# Side-chain swaps in a minibinder against a DUF3795 protein

A proline at the start of a helix marked the site on the target, a DUF3795 domain-containing protein from Anaerolineae. Its ring offered a small nonpolar surface to a minibinder of 64 residues. Nothing was measured in a laboratory: all structures and outcomes were computed.

Target sequence: MSDQDCHRRRLAAACGRYCAACDALLAEDCDGCAYQLGETCEGTCPVFCCCVVERGLEHCGVCPDFACRVFLAHADPVTVARHYRALCRRTEIGTSAWLDEQERRRAHRP

Starting binder: GPGPVENFSPEQKENKLRQIEYLKDNPDELAELLEGMSPRVQELMIEILQEQYDYIIEYRRRNQ

Here is the predicted structure of the unmutated complex.
């Protein structure tokens, strides 16, 4: 796996966020959740702590307890729903293919 | 996110309250958000929103 592939995969957060579209990362106020070990401008992320640190999972969608209270409470309801659908999609097609979809959407974004 | 609702700033608490009130007043939009989730997950999401609402309402009463 190349260095570019490793970096690209770290933009797919455990909670379902695509970090390359995040306003904080675009403003260079953060380096991405995976690089910051779950520390965000809004504090320590409980999803990262549970999913990545405690359970050693790629993302919450592959957790046997998905979708638990920690996941469902981590953000506003619209964001949680978006992340839920993203993780279902990543489970279906894999993170690499999901990233291809995200990159195409960014390239075609007005 | 900022974590548990009790750690929200006063402004963040008020924004969360308005968001929950909006969903209570717009059940079709809430149903659309929950679409595709299992019945168990939908019930849990609604339960969490109610718990957050109750917490913020009590916080507001105690800090007036």
């Amino acid at each position: 796996m190349s260095d570019q592939d490793c970096h690209r995969r770290r933009l797919a957060a455990a909670c379902g966020r695509y970090c390359a579209a995040c306003d904080a990362l675009l403003a260079e106020d953060c380096d991405g959740c995976a690089y910051q070990l779950g520390e965000t401008c809004e504090g320590t992320c409980p999803v990262f702590c549970c999913c990545v640190v405690e359970r050693g999972l790629e993302h919450c969608g592959v957790c046997p307890d998905f979708a638990c209270r920690v996941f469902l409470a981590h953000a506003d309801p619209v964001t949680v729903a978006r992340h839920y659908r993203a993780l279902c999609r990543r489970t279906e097609i894999g993170t690499s293919a999901w990233l291809d979809e995200q990159e195409r959407r960014r390239a075609h974004r007005p | 996110g900022p974590g548990p609702v009790e750690n929200f700033s006063p402004e963040q608490k008020e924004n969360k309250l308005r968001q929950i009130e909006y969903l209570k007043d717009n059940p079709d939009e809430l149903a659309e958000l929950l679409e595709g989730m299992s019945p168990r997950v939908q019930e849990l999401m609604i339960e969490i929103l109610q718990e957050q609402y109750d917490y913020i309402i009590e916080y507001r009463r105690r800090n007036q």

That proline, target Pro77, was surrounded by binder Gln19, Leu23, Leu33, Met45 and Leu49. The binder's third helix also covered target Leu72, and its Glu47 and Glu51 formed salt bridges with target Arg69. Every swap below was made in the binder, and the starting design served as the first running best.

## Trial 1: p.Gln19Lys/p.Met37Ile/p.Met45Tyr

The combination p.Gln19Lys/p.Met37Ile/p.Met45Tyr was predicted to be severely damaging. Binder Gln19 had hydrogen-bonded to target Asp76, Met37 had rested on target Ala81 and Tyr84, and Met45 had lain against target Leu72, Pro77 and Val80. The variant could not be placed reliably, and no single swap could be blamed.

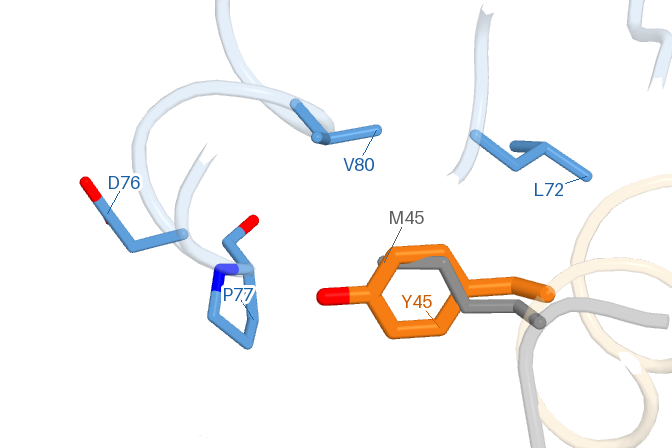
The p.Met45Tyr swap, with the old side chain in gray, the new one in orange, and target Leu72, Asp76, Pro77 and Val80 in blue. Only one of the repeated predictions is pictured each time, with dashes for its possible hydrogen bonds; the description keeps to bonds found in a majority of the models.

## Trial 2: p.Leu23Lys

The calculation strongly disfavored p.Leu23Lys. In the binder's first helix, Leu23 had touched target Pro77, whereas the lysine variant had no dependable bound arrangement. A charge was probably costly beside the nonpolar ring.

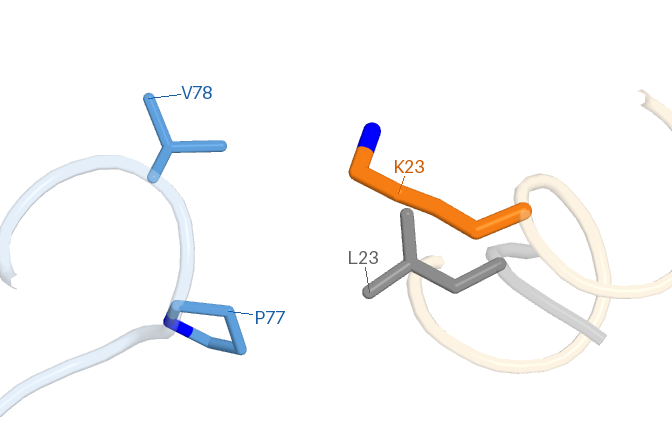
The p.Leu23Lys swap beside target Pro77 and Val78.

## Trial 3: p.Leu23Tyr/p.Glu35Arg/p.Met45Gln

Together, p.Leu23Tyr/p.Glu35Arg/p.Met45Gln were predicted to be advantageous, and all three were carried into the new running best. Binder Tyr23 kept the contact with target Pro77, while loop position 35 only grazed target Arg85 before and after. Binder Gln45 gave up methionine's contacts with target Pro77 and Val80, but stayed against target Leu72 and hydrogen-bonded to its backbone. Glutamine offers an amide at roughly methionine's reach, so this bond was a plausible source of the gain, though no variant isolated it.

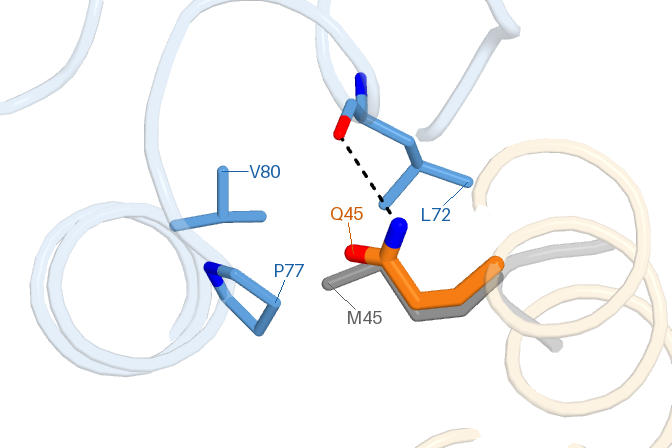
The p.Met45Gln swap among target Leu72, Pro77 and Val80.

## Trial 4: p.Gln12Glu

The swap p.Gln12Glu was predicted to be tolerated, with little change, and was not kept. Neither side chain at this first-helix position made lasting contact with the target, so the added charge presumably stayed in water.

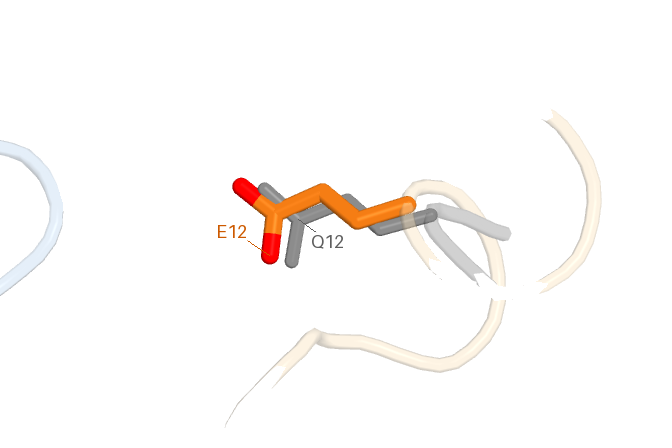
The p.Gln12Glu swap, with no target residue near enough to draw.

## Trial 5: p.Met37Lys/p.Arg40Glu/p.Ile48Val

The set p.Met37Lys/p.Arg40Glu/p.Ile48Val was predicted to destabilize the complex greatly. Binder Met37 had covered target Ala81 and Tyr84, Arg40 had hydrogen-bonded to the backbone of target Phe66, and Ile48 had met target Arg69 and Leu72. No trustworthy complex emerged, perhaps because all three sites were disturbed at once.

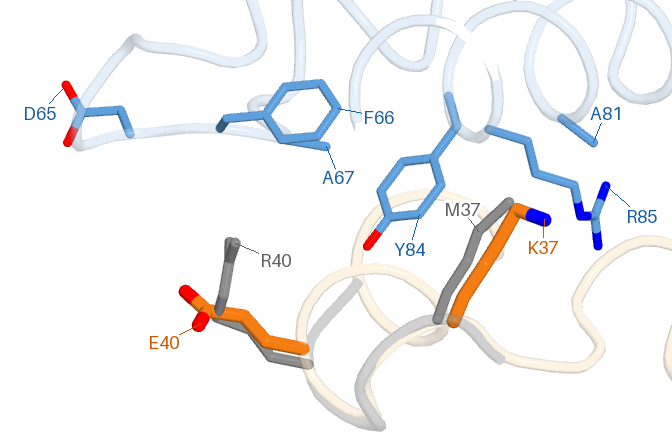
The p.Met37Lys/p.Arg40Glu swaps laid onto the earlier design's pose, near target Asp65, Phe66, Ala81 and Tyr84.

## Trial 6: p.Arg40Glu

Alone, p.Arg40Glu was computed to be unfavorable. The arginine's hydrogen bond from the third helix to the backbone of target Phe66 disappeared, and glutamate found no regular partner. A carboxylate cannot donate to a backbone carbonyl, which may explain the loss. The milder outcome suggested that the other swaps in trial 5 had added harm.

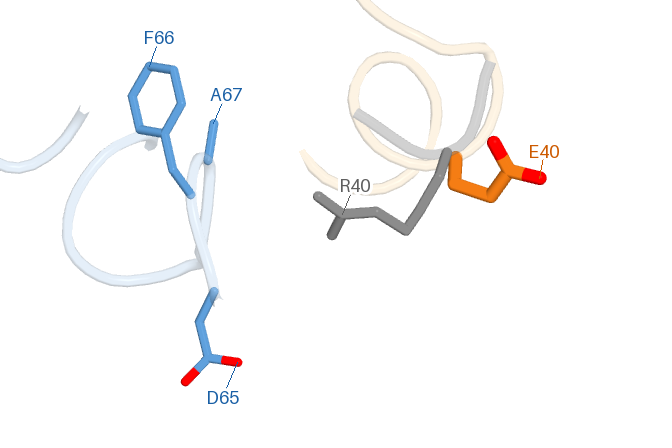
The p.Arg40Glu swap near target Asp65, Phe66 and Ala67.

## Trial 7: p.Gln45Trp

The swap p.Gln45Trp was predicted to be highly damaging. Binder Gln45 had both touched and hydrogen-bonded to target Leu72, but with tryptophan the binder's placement became uncertain. The space seemed too tight for a large ring, a reading consistent with the tyrosine in trial 1.

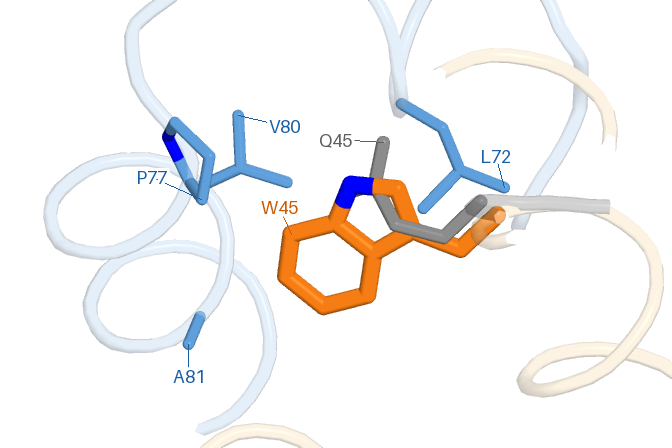
The p.Gln45Trp swap among target Leu72, Pro77, Val80 and Ala81.

## Trial 8: p.Val41Leu/p.Leu44Glu/p.Leu49Phe

The calculation heavily disfavored p.Val41Leu/p.Leu44Glu/p.Leu49Phe. Along the binder's third helix, Val41 had contacted target Ala67 and Leu72, Leu44 had met target Arg69 and Leu72, and Leu49 had touched target Pro77. No convincing bound model remained. Extra bulk, a charge on this nonpolar face, or both could have been responsible.

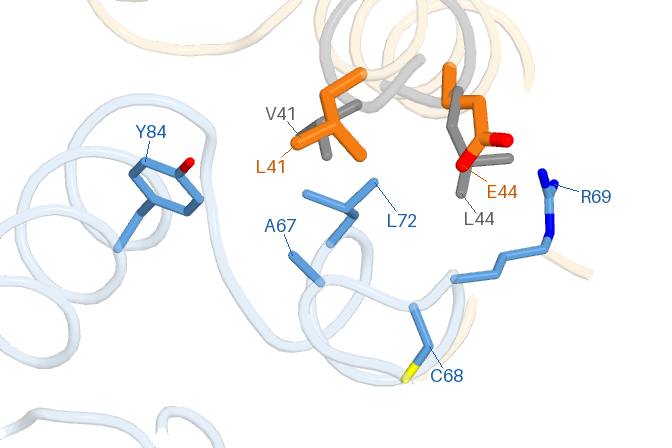
The p.Val41Leu/p.Leu44Glu swaps near target Ala67, Arg69, Leu72 and Tyr84.

## Trial 9: p.Leu33Tyr/p.Arg40Lys/p.Leu44Arg

Combining p.Leu33Tyr/p.Arg40Lys/p.Leu44Arg was computed to be very unfavorable. From the binder's second helix, Leu33 had reached target Pro77, Val78 and Ala81, with a backbone hydrogen bond to target Arg85. The other swaps altered the partners of target Phe66, Arg69 and Leu72. Without a reliable structure for the variant, the cause stayed unresolved.

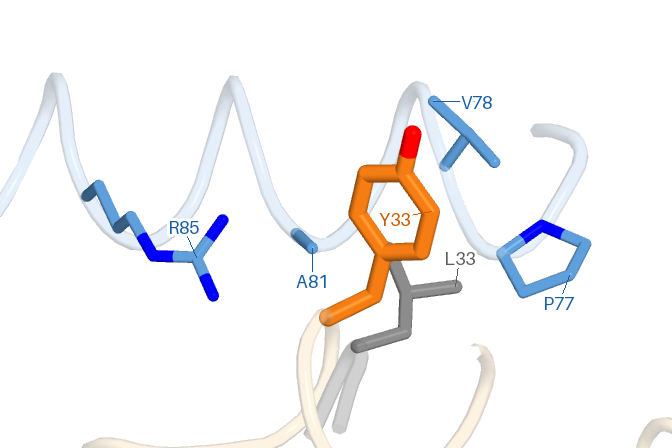
The p.Leu33Tyr swap facing target Pro77, Val78, Ala81 and Arg85.

## Trial 10: p.Leu33Glu

The single swap p.Leu33Glu was predicted to destabilize the complex. Of leucine's contacts, glutamate retained only target Val78, and binder Arg40 also lost its bond to target Phe66. The patch around target Pro77 and Ala81 apparently suited a hydrocarbon better than an acid, despite the positive charge of target Arg85 nearby.

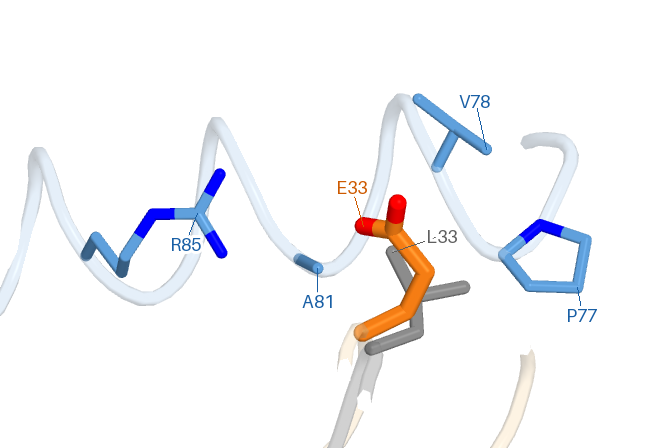
The p.Leu33Glu swap facing target Pro77, Val78, Ala81 and Arg85.

## Trial 11: p.Leu44Asn

The calculation disfavored p.Leu44Asn. Leucine had sat against target Arg69 and Leu72, while asparagine scarcely reached them, and the bond from binder Arg40 to target Phe66 was lost. Arginine has a hydrocarbon stem, which together with the target's leucine probably called for a nonpolar partner.

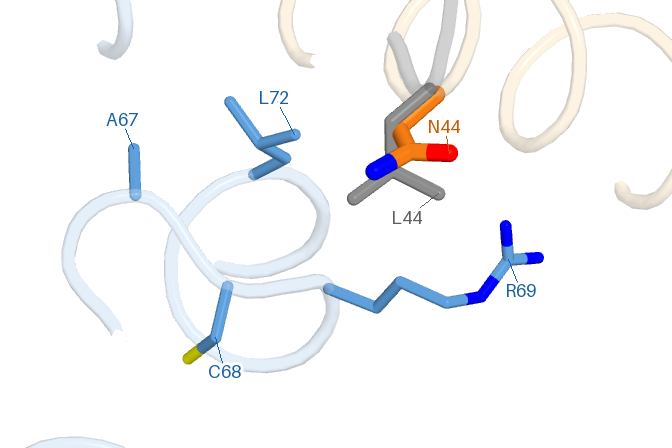
The p.Leu44Asn swap near target Ala67, Cys68, Arg69 and Leu72.

## Trial 12: p.Pro2Lys/p.Leu33Tyr/p.Leu44Lys

The trio p.Pro2Lys/p.Leu33Tyr/p.Leu44Lys was predicted to be severely damaging. Binder Pro2 had only brushed target Glu42 and His74, whereas the two leucines had covered the patches around target Pro77 and Leu72. The variant gave no credible placement. Like trial 9, it paired binder Tyr33 with a positive charge at position 44, making those the likelier culprits.

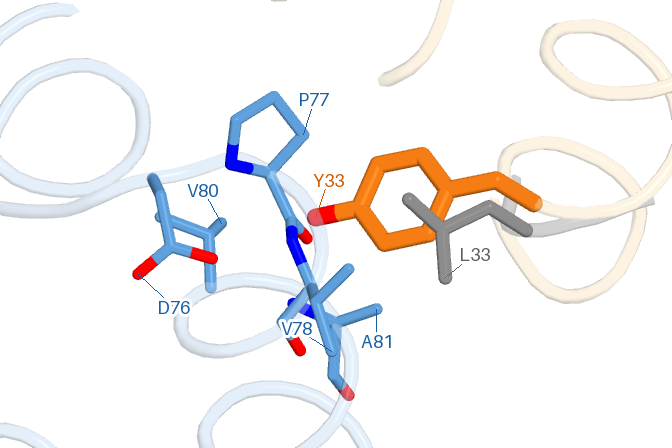
The p.Leu33Tyr swap laid onto the earlier design's pose, near target Pro77, Val78, Val80 and Ala81.

## Trial 13: p.Gln19Asn/p.Val41Ile/p.Leu44Tyr

The swaps p.Gln19Asn/p.Val41Ile/p.Leu44Tyr were computed to be strongly unfavorable. Binder Ile41 still met target Ala67 and Leu72, and Tyr44 still met target Arg69 and Leu72. Binder position 19, by then only skimming target Asp76 and Pro77, kept a faint touch on the proline. These contacts did not explain so large a decline.

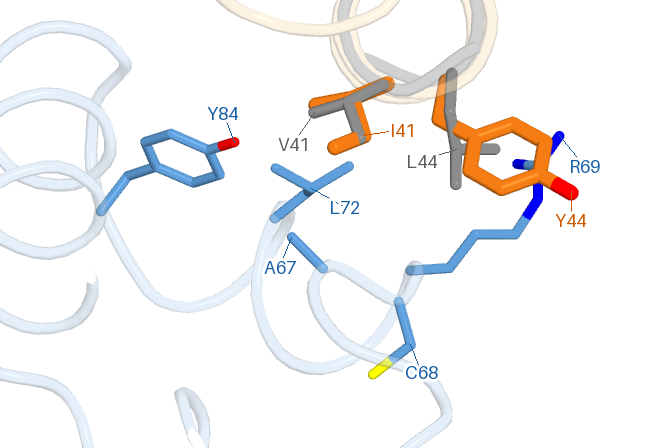
The p.Val41Ile/p.Leu44Tyr swaps near target Ala67, Arg69, Leu72 and Tyr84.

## Trial 14: p.Pro2Leu/p.Leu44Trp/p.Ile48Gln

The combination p.Pro2Leu/p.Leu44Trp/p.Ile48Gln was predicted to be damaging. The binder shifted: its Trp44 kept target Leu72 but not Arg69, its Gln48 left both for target Pro77, and its position 2 stayed marginal.

Binder Gly1, Lys16 and Gln19 gained contacts with target Glu42, Asp76 and Val78, respectively, while binder Leu33, Arg40 and Val41 lost theirs with target Pro77, Phe66 and Ala67. The new interactions, including a salt bridge, apparently did not repay the lost ones.

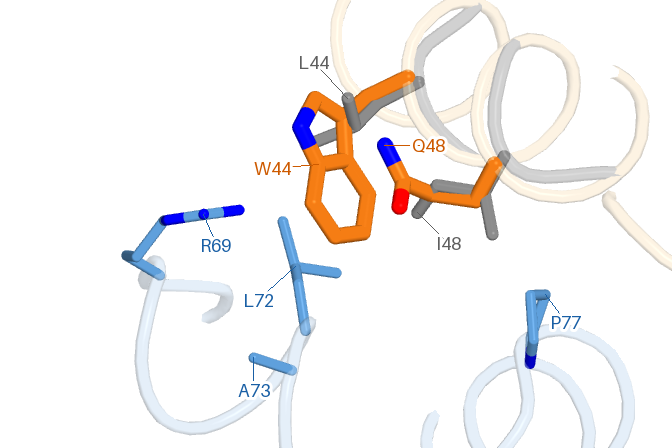
The p.Leu44Trp/p.Ile48Gln swaps, with the old binder laid onto the new pose, near target Arg69, Leu72, Ala73 and Pro77.

## Trial 15: p.Leu44Asp

On its own, p.Leu44Asp was predicted to destabilize the complex sharply. Aspartate hardly reached leucine's former partners, target Arg69 and Leu72. Binder Arg40 lost its bond to target Phe66, although binder Gln19 regained one to target Asp76. Since the similarly sized asparagine had done less harm, the charge probably added a cost to the lost packing.

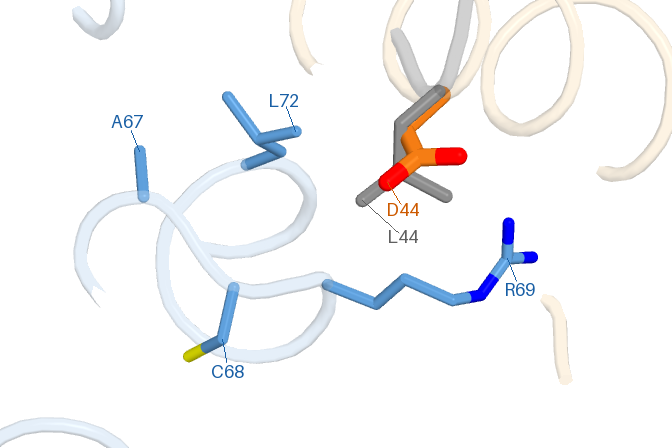
The p.Leu44Asp swap near target Ala67, Cys68, Arg69 and Leu72.

## Trial 16: p.Lys16Thr

The swap p.Lys16Thr was favored by the calculation and entered the running best. In the first helix, lysine had only skimmed target Ala75, Asp76 and Pro77, whereas threonine settled against Asp76. Binder Phe8 gained contacts with target His74 and Ala75, and binder Gln19 hydrogen-bonded to target Asp76.

In exchange, binder Met37, Arg40 and Val41 let go of target Ala81, Phe66 and Ala67, respectively. The shorter side chain may have allowed the first helix to sit closer, outweighing those losses.

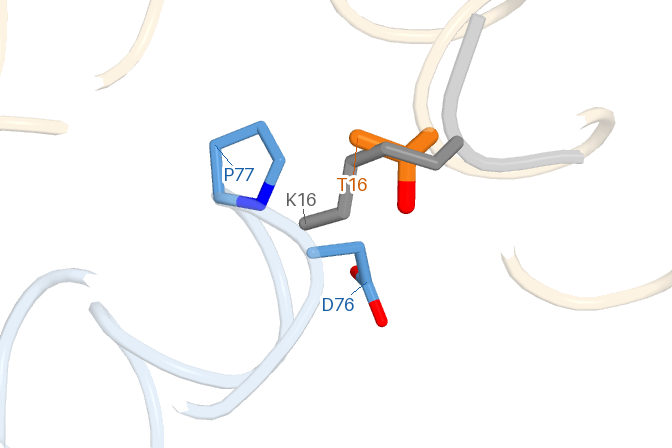
The p.Lys16Thr swap, with the old binder laid onto the new pose, beside target Asp76 and Pro77.

## Trial 17: p.Tyr23Leu/p.Arg40Lys/p.Leu49Ile

The set p.Tyr23Leu/p.Arg40Lys/p.Leu49Ile was computed to be about neutral, so the running best stood. Binder position 23 traded packing against target Val78 for a light touch on Pro77, position 40 remained unengaged, and Ile49 kept leucine's contact with target Pro77. Binder Ile20 also met that proline, and binder Gln52 bonded to the backbone of target Ala75. These gains may have offset binder Gln19 leaving target Pro77 and binder Gln45 losing its bond to target Leu72.

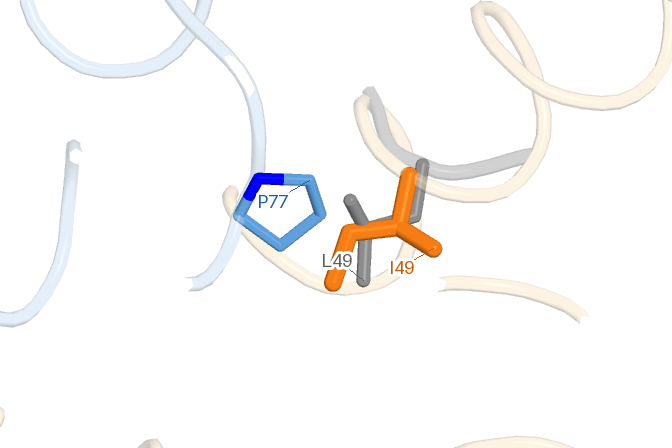
The p.Leu49Ile swap beside target Pro77.

## The resulting design

The best design overall carried p.Lys16Thr/p.Leu23Tyr/p.Glu35Arg/p.Met45Gln, from trials 3 and 16. The calculation strongly favored it over the start, and its interface was predicted with confidence.

Final binder: GPGPVENFSPEQKENTLRQIEYYKDNPDELAELLRGMSPRVQELQIEILQEQYDYIIEYRRRNQ

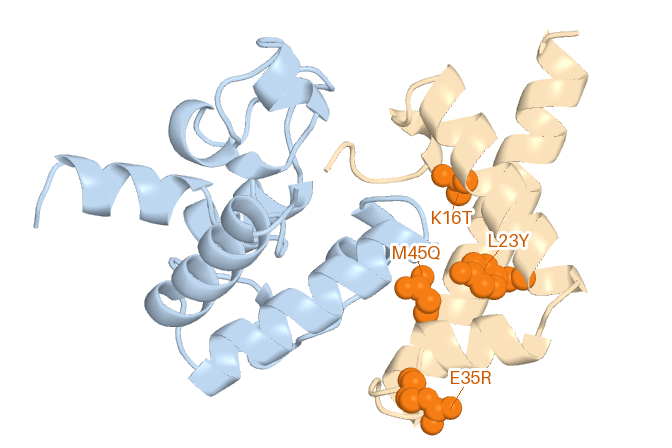
The whole final complex, with the target in pale blue, the binder in pale orange and the side chains that differ from the start as orange spheres.

## What this target wanted from a binder

The predictions favored aliphatic cover for two target patches: binder Leu33 and Leu49 on target Pro77, and binder Val41, Leu44 and Ile48 on target Leu72. Single swaps supported leucine at binder positions 33 and 44, and every variant that replaced Leu44 fared worse. Positions 41, 48 and 49 were changed only in combinations.

Around this core, the favored design had a compact binder Thr16 and a hydrogen-bonding Gln19 at target Asp76, a slender Gln45 at the backbone of target Leu72, and tyrosine at position 23, where leucine also appeared acceptable. Binder Glu47 and Glu51 paired with target Arg69, although neither was tested.

The predictions argued against lysine at binder position 23, glutamate at 33 or 40, short polar or acidic residues at 44, and large rings at 45. A nearby target arginine was not reason enough to replace a well-packed leucine with an acid.